# Mutations in an antibody Fv against a cyclic AMP receptor protein domain

The target was the HTH crp-type domain of the *Thermus thermophilus* cyclic AMP receptor protein: EEARNRVAYALLKLLRQGLGPLFQIRHHELAALAGTSRETVSRVLHALAEEGVVRLGPGTVEVREAA

The starting Fv, with heavy (HC) and light (LC) chains each numbered sequentially, was: VH: QVQLQQWGAGLLKPSETLSLTCAVYGGSFSSYHWSWIRQPPGKGLEWIGEIDHSGNTTYNPSLKSRVTMSVDTSKNQFSLKVSSVTAADTAVYFCARVVVSTGYMDVWGKGTTVTVSS VL: QSVLTQPPSASGTPGQRVSISCSGSSSNIGAFYVWWYQQLPGTAPKLLIFNNNKRPSGVPDRFSGSKSGTSASLAISGLRSEDEADYYCAAVDLRTRAVVFGTGTKVTVL

Modelled complex:
């Protein structure tokens, strides 16, 4: 849970700095930023994608704005 | 021990600008973020936004077009303006200290009642 | 608009256990820590639980928090008359970058 929260807080920090909402970032790069494993990053991002919160592409993560 | 004191005009007419100030005593200003929250009579809490000591802001999207927060680091104060008020902006407004690591608000001001006449 | 859903009320007699649910989504409770605030009548909110289940200094251990999936719960064991208050959950929402509060639960001690 702590590692999962680190992924989400890393994305939030980037967004609040005015970066994104489309990030050119691979899962292992986000893992390094969040201080966790690539596998944890992939699991968290896929869960968020399943709910429509993010959109994943080759080397990209897009945080979708609320409608 | 940290204390937050807040003040500002309590009675407004529609279309006026709400302006509130919160002063921080007894603690570090630069180590935390600072937030405004409001609560209409008999209703729940609504987060308005937060600001850091450099003036970087994040606002509730539903209010963003009418809200401006600012900081005066020389006085350890931060302020809220809400433009074009209506009766829907009638509420108690609280300032609060934000613990940056996860974003919770650990110290709150006592609140300022703002009434917008109908 | 993101909102965390809580029951509007809960009640118990002194000594009983009361639980308050807080329902969110993967963009808020599912991804971030949950906080709980107590608001006694006529006062400002006070931090009760932070980071899902941590108590600040001065908060009795009869208050406990938990989180599972996209939902959280606050429990008050050994209910006392001074616990009669409104309770709000809160979390950050990734989509809006904002803090979202729960709808609030009024706890009544019978």
């Amino acid at each position: 849970e702590e590692a999962r929260n680190r992924v989400a807080y890393a994305l939030l920090k980037l967004l609040r700095q005015g970066l994104g909402p489309l990030f050119q970032i691979r899962h292992h790069e986000l893992a390094a930023l969040a201080g966790t494993s690539r596998e944890t990053v992939s699991r968290v991002l896929h869960a968020l994608a399943e709910e429509g919160v993010v959109r994943l592409g080759p080397g990209t993560v897009e945080v979708r704005e609320a409608a | 021990q940290v204390q937050l004191q807040q003040w500002g005009a309590g009675l407004l007419k529609p279309s006026e600008t709400l302006s509130l100030t919160c002063a921080v005593y007894g603690g570090s200003f630069s180590s935390y973020h600072w937030s405004w929250i409001r609560q209409p009579p008999g209703k729940g809490l609504e987060w308005i936004g937060e600001i850091d000591h450099s003036g970087n802001t994040t606002y509730n999207p539903s209010l963003k077009s009418r809200v401006t927060m600012s900081v005066d680091t020389s006085k350890n104060q931060f302020s809220l303006k809400v433009s074009s008020v209506t009766a829907a902006d009638t509420a108690v407004y609280f300032c609060a200290r934000v613990v940056v690591s996860t974003g919770y608000m650990d110290v709150w001001g006592k609140g300022t009642t703002v009434t917008v006449s109908s | 608009q993101s909102v965390l859903t809580q029951p509007p009320s809960a009640s118990g007699t002194p000594g009983q256990r009361v639980s308050i649910s807080c329902s969110g989504s993967s963009s808020n409770i599912g991804a971030f820590y949950v906080w709980w605030y107590q608001q006694l009548p006529g006062t400002a909110p006070k931090l009760l639980i932070f980071n899902n289940n941590k108590r600040p200094s001065g908060v009795p251990d009869r208050f406990s928090g938990s989180k599972s999936g996209t939902s959280a719960s606050l429990a008050i064991s050994g209910l006392r008359s001074e616990d009669e208050a409104d309770y709000y959950c809160a979390a950050v929402d990734l989509r809006t970058r904002a803090v979202v509060f729960g709808t609030g639960t009024k706890v009544t001690v019978l």

All structures and binding effects described here were computed, and none was measured.

## Variant 1: LC serine 27 to tryptophan, LC leucine 94 to methionine

LC Ser27 rested against target Val53, and LC Leu94 against target Leu11, Leu12, Leu15 and Val63. The pair was predicted to be tolerated, leaving the baseline unchanged. Tryptophan added target Arg64 and methionine added Ala8, but losses at LC Ser26 and Arg95 may have offset these gains.

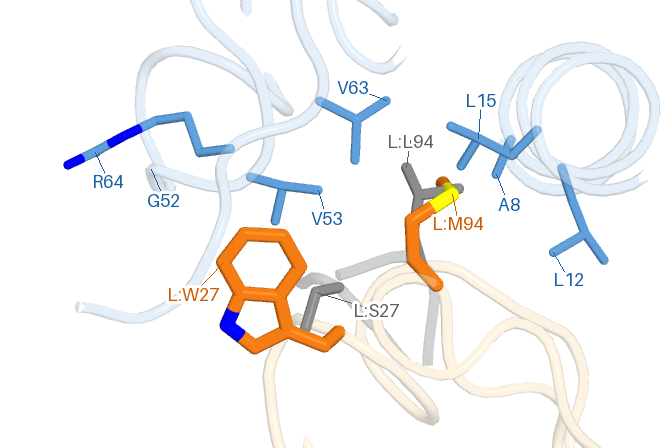
LC serine 27 to tryptophan and leucine 94 to methionine (old gray, new orange), near target Leu12, Val53 and Arg64 (blue). In every panel, a dashed line is a polar contact in that particular model; some don't hold up in repeat predictions, and the text doesn't count them.

## Variant 2: LC alanine 31 to valine

LC Ala31 grazed target Arg4, Asn5 and Ala8. The modelled interface held level, and the mutation was dropped. Valine settled against target Ala8, apparently too small a gain to matter.

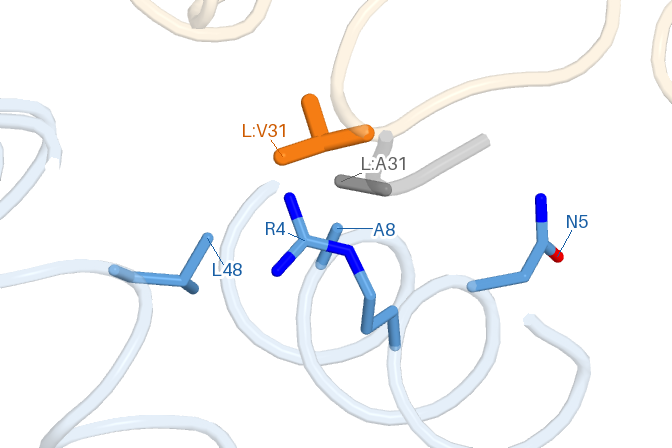
LC alanine 31 to valine, beside target Arg4, Asn5 and Ala8.

## Variant 3: HC threonine 58 to glutamate, LC alanine 31 to leucine

HC Thr58 contacted target Arg16, while LC Ala31 lay near target Ala8. This variant slightly underperformed in silico. Glutamate formed no salt bridge, and leucine reached target Asn5, Ala8 and Leu48. Loss of the bridge between LC Lys67 and target Glu1 may have outweighed that packing.

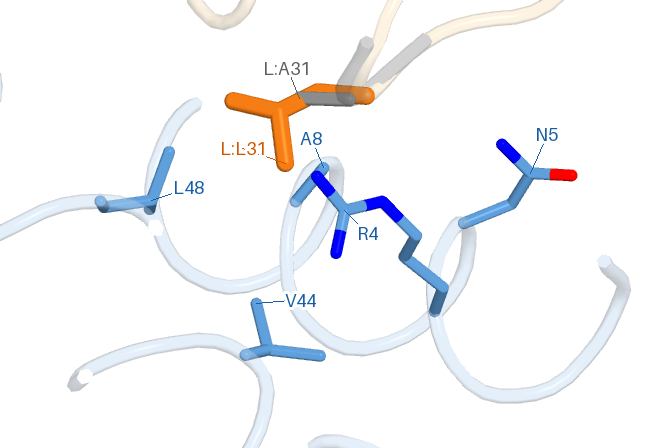
LC alanine 31 to leucine, with target Asn5, Ala8 and Leu48.

## Variant 4: LC serine 27 to tryptophan, LC tyrosine 33 to asparagine

In CDR-L1, Ser27 touched target Val53, and Tyr33 touched target Asn5 and Tyr9. The mutations were predicted to boost binding greatly and entered the baseline. Tryptophan spread across target Val53, Ala66 and Ala67 and hydrogen-bonded to the Arg64 backbone. Asparagine left target Tyr9 and bonded through its backbone to Asn5. Either broader burial or a better-seated loop could have contributed.

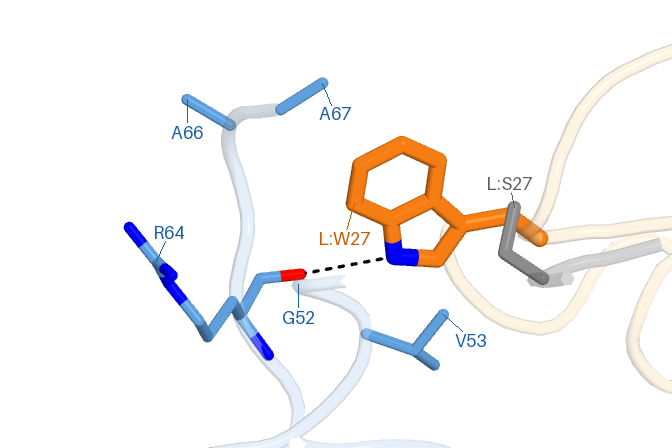
LC serine 27 to tryptophan, with target Val53, Arg64, Ala66 and Ala67.

## Variant 5: LC alanine 31 to glutamate, LC arginine 97 to serine

LC Ala31 made only glancing contacts, whereas LC Arg97 lay along target Leu12 and Leu15 and hydrogen-bonded to Leu15 and Arg16. The modelled interface deteriorated sharply. Glutamate paired with target Arg4 but approached the negative Glu51, and serine abandoned both leucines. Repulsion, lost hydrophobic cover or both were plausible causes.

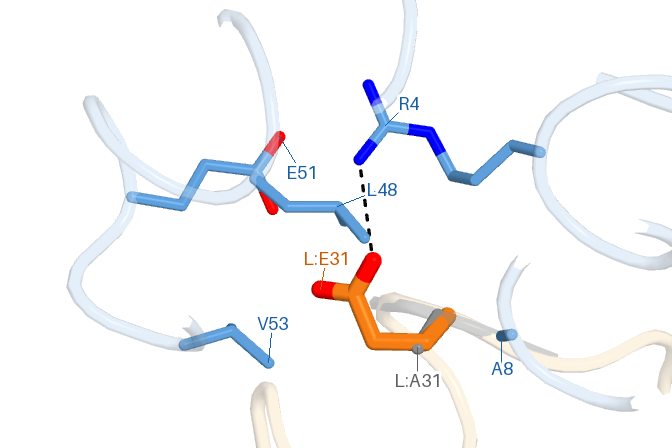
LC alanine 31 to glutamate, near target Arg4 and Glu51.

## Variant 6: LC tryptophan 27 to serine

LC Trp27 covered target Val53, Ala66 and Ala67. Reversion was predicted to be neutral, and tryptophan stayed. Serine scarcely reached Val53, suggesting that variant 4 owed more to the mutation at LC 33 than to tryptophan's packing.

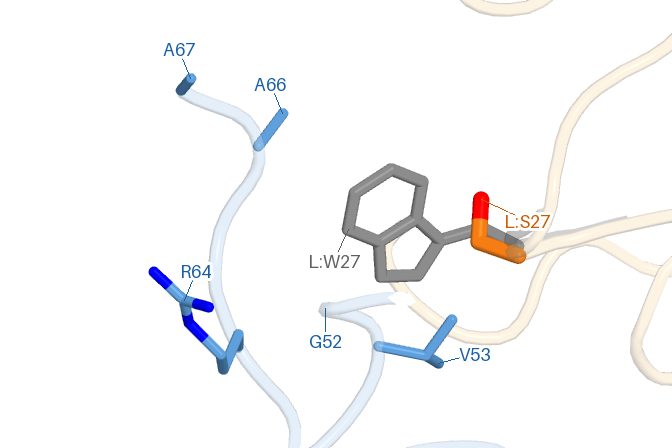
LC tryptophan 27 to serine, beside target Val53 and Ala66.

## Variant 7: HC threonine 58 to aspartate

HC Thr58, in CDR-H2, leaned on target Arg16. The mutation was predicted to diminish binding. Aspartate formed a salt bridge with Arg16 while HC Glu50 lost its own, so the second acid probably competed for a charge that was already paired.

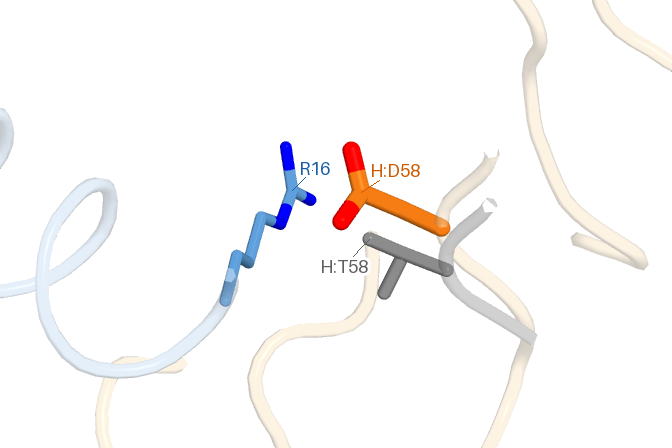
HC threonine 58 to aspartate, beside target Arg16.

## Variant 8: HC threonine 58 to aspartate, LC arginine 97 to isoleucine

Both original residues contacted target Arg16, and LC Arg97 also covered target Leu12 and Leu15. The combination was predicted to be severely damaging. Aspartate again bridged to Arg16. Isoleucine kept the leucine contacts but could not hydrogen-bond to the Leu15 backbone, and LC Phe32 lost target Leu12. These losses may explain the steeper decline than with aspartate alone.

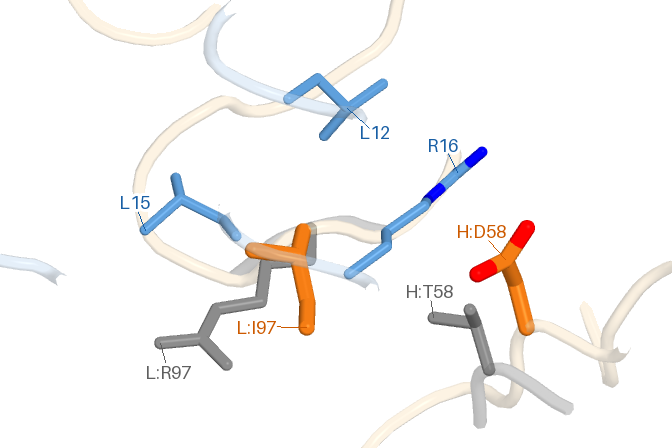
HC threonine 58 to aspartate and LC arginine 97 to isoleucine, with target Leu12, Leu15 and Arg16.

## Variant 9: HC serine 101 to aspartate, HC tyrosine 104 to glutamate, LC tryptophan 27 to serine

HC Ser101 brushed target Tyr9, HC Tyr104 had no stable partner, and LC Trp27 covered the target's Val53 patch. The variant matched the baseline in silico and was not kept. Neither acid found a firm contact and serine retained Val53, consistent with little effect.

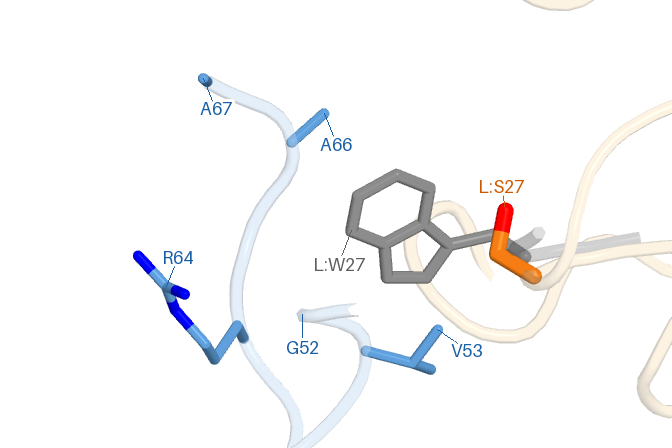
LC tryptophan 27 to serine, near target Val53 and Arg64.

## Variant 10: LC asparagine 33 to histidine, LC arginine 97 to tyrosine

LC Asn33 engaged target Asn5, and LC Arg97 engaged target Leu12, Leu15 and Arg16. Predicted binding hardly moved, so the baseline stood. Histidine kept Asn5 and hydrogen-bonded to target Glu2. Tyrosine covered both leucines and Arg16, perhaps compensating for arginine's lost hydrogen bond.

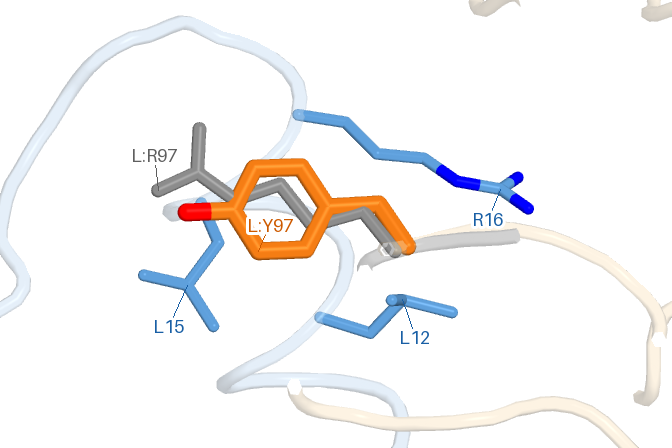
LC arginine 97 to tyrosine, with target Leu12, Leu15 and Arg16.

## Variant 11: HC serine 101 to aspartate, LC asparagine 33 to tyrosine, LC valine 99 to threonine

HC Ser101 skimmed target Tyr9, LC Asn33 held target Asn5, and LC Val99 lacked lasting contacts. The modelled interface improved, and all three mutations were carried forward. Aspartate gained a salt bridge to target Lys13 and a backbone hydrogen bond to Asn5, while threonine remained unengaged. The restored tyrosine contacted target Glu1, Glu2 and Asn5 without returning to Tyr9. Its placement may therefore have mattered more than its identity, although no mutation was isolated.

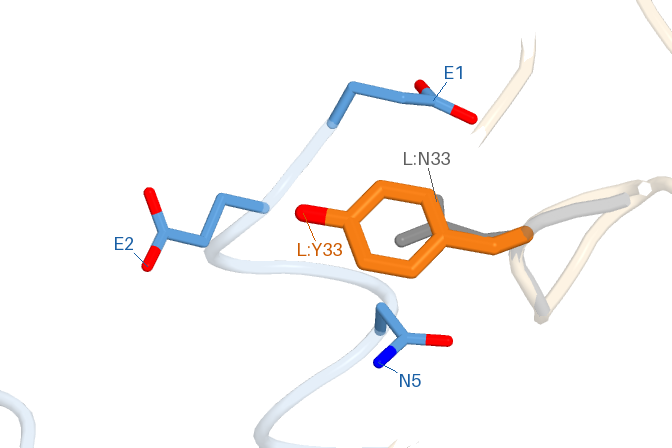
LC asparagine 33 to tyrosine, with target Glu1, Glu2 and Asn5.

## Variant 12: LC serine 26 to valine

LC Ser26 sat at the fringe of target Glu51 and Val53. Valine was predicted to be tolerated but was not adopted. It packed against Val53 while LC Trp27 lost contacts with target Arg64 and Ala66, probably an even trade.

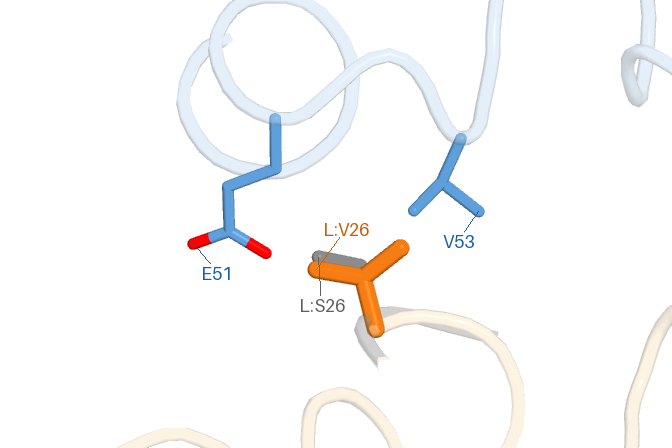
LC serine 26 to valine, beside target Glu51 and Val53.

## Variant 13: LC valine 92 to tyrosine

LC Val92, in CDR-L3, touched target Leu12. Tyrosine outperformed it in silico and joined the baseline. The ring spanned target Tyr9 and Leu12, and HC Asp101 exchanged target Lys13 for Tyr9. A better local fit against this helix may have helped.

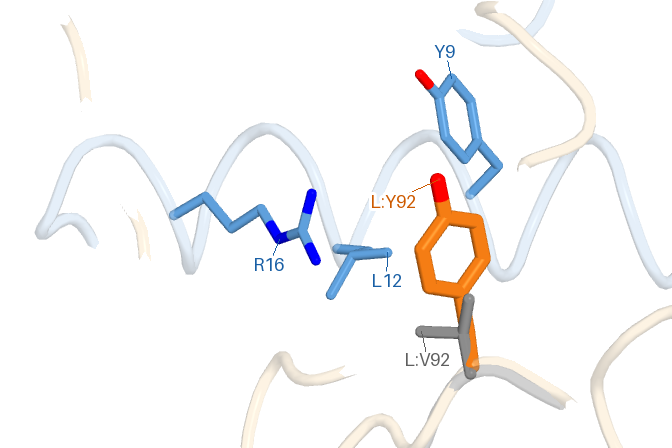
LC valine 92 to tyrosine, with target Tyr9 and Leu12.

## Variant 14: LC tyrosine 92 to proline

LC Tyr92 lay across target Tyr9 and Leu12. The modelled interface was about as good with proline, and tyrosine was retained. Proline touched only Leu12, but HC Asp101 regained target Lys13, possibly making up for the lost Tyr9 contacts.

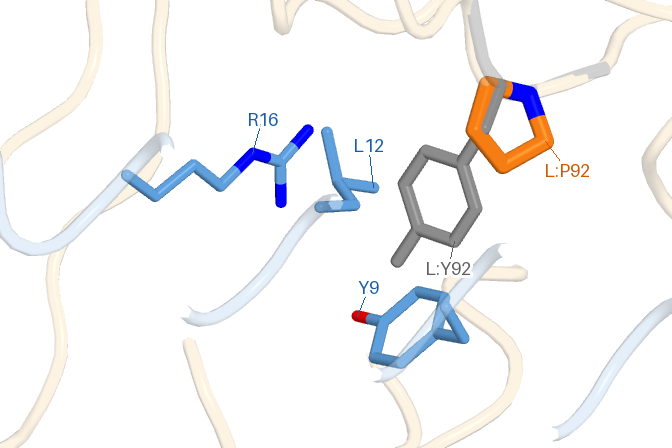
LC tyrosine 92 to proline, with target Tyr9 and Leu12.

## Variant 15: HC aspartate 101 to methionine, LC glycine 30 to aspartate

The backbones of HC Asp101 and LC Gly30 hydrogen-bonded to target Tyr9 and Arg4, respectively. Together the mutations were predicted to be damaging. Both bonds disappeared, as did the bridge from LC Lys67 to target Glu1, although methionine still touched Tyr9. The new aspartate paired with Arg4 but neared target Glu51, suggesting repulsion as in variant 5.

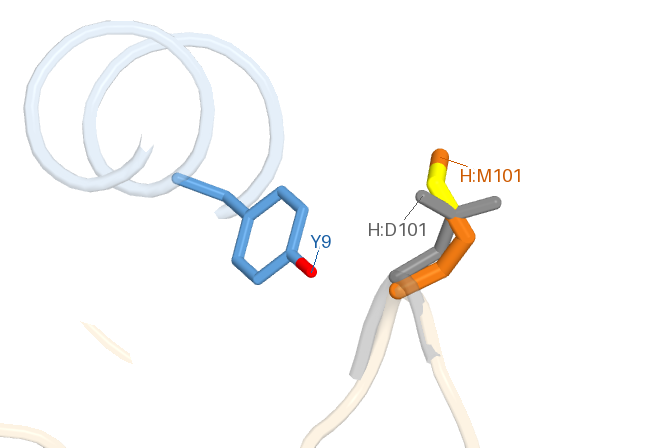
HC aspartate 101 to methionine, beside target Tyr9.

## Variant 16: LC alanine 31 to valine, LC asparagine 52 to aspartate, LC tyrosine 92 to leucine

LC Ala31 and Asn52 lightly touched target Ala8 and Glu1, respectively, and LC Tyr92 covered target Tyr9 and Leu12. Computed binding was essentially unchanged, and the baseline remained. Valine met target Ala8 and Val53, aspartate found no steady partner, and leucine preserved both ring contacts, suggesting that aromaticity was dispensable.

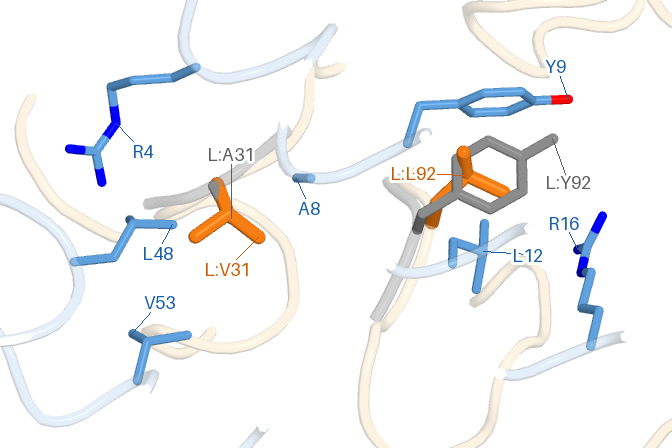
LC alanine 31 to valine and tyrosine 92 to leucine, with target Ala8, Tyr9, Leu12 and Val53.

## The resulting design and the target's preferences

Variant 13 was the best design, with a confidently modelled interface and far better predicted binding than the start: VH: QVQLQQWGAGLLKPSETLSLTCAVYGGSFSSYHWSWIRQPPGKGLEWIGEIDHSGNTTYNPSLKSRVTMSVDTSKNQFSLKVSSVTAADTAVYFCARVVVDTGYMDVWGKGTTVTVSS VL: QSVLTQPPSASGTPGQRVSISCSGSSWNIGAFYVWWYQQLPGTAPKLLIFNNNKRPSGVPDRFSGSKSGTSASLAISGLRSEDEADYYCAAYDLRTRATVFGTGTKVTVL

It differed from the starting Fv at HC Asp101 and LC Trp27, Tyr92 and Thr99.

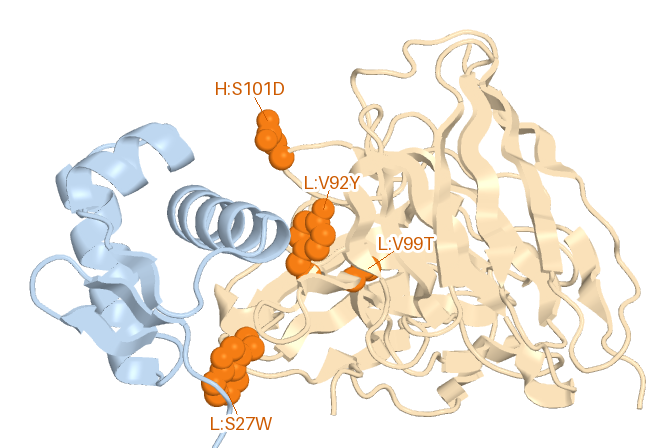
The final complex, with the target pale blue, the binder pale orange and mutated side chains as orange spheres.

The predictions favored hydrophobic cover of the target helix from Ala8 to Leu15, supplied by LC Phe32, Tyr92 and Leu94. At LC 92, tyrosine beat valine, though proline and leucine variants did comparably well. LC 97 appeared to suit a long side chain with a polar end, such as arginine or tyrosine. Both steep declines combined a shorter residue there with a second mutation, and both separated LC Phe32 from target Leu12.

Around this core, the favored model paired HC Glu50 with target Arg16 and LC Lys67 with target Glu1. The backbones of LC Gly30, LC Tyr33 and HC Asp101 bonded to target Arg4, Asn5 and Tyr9, respectively. LC 33 accepted asparagine, histidine or tyrosine when so placed, whereas extra bulk at LC 26, 27 or 31 offered little.

The predictions disfavored an acid at HC 58 and, less certainly because other mutations accompanied them, acids at LC 30 or 31 near target Glu51. A new salt bridge did not ensure better predicted binding when it displaced another or brought like charges together.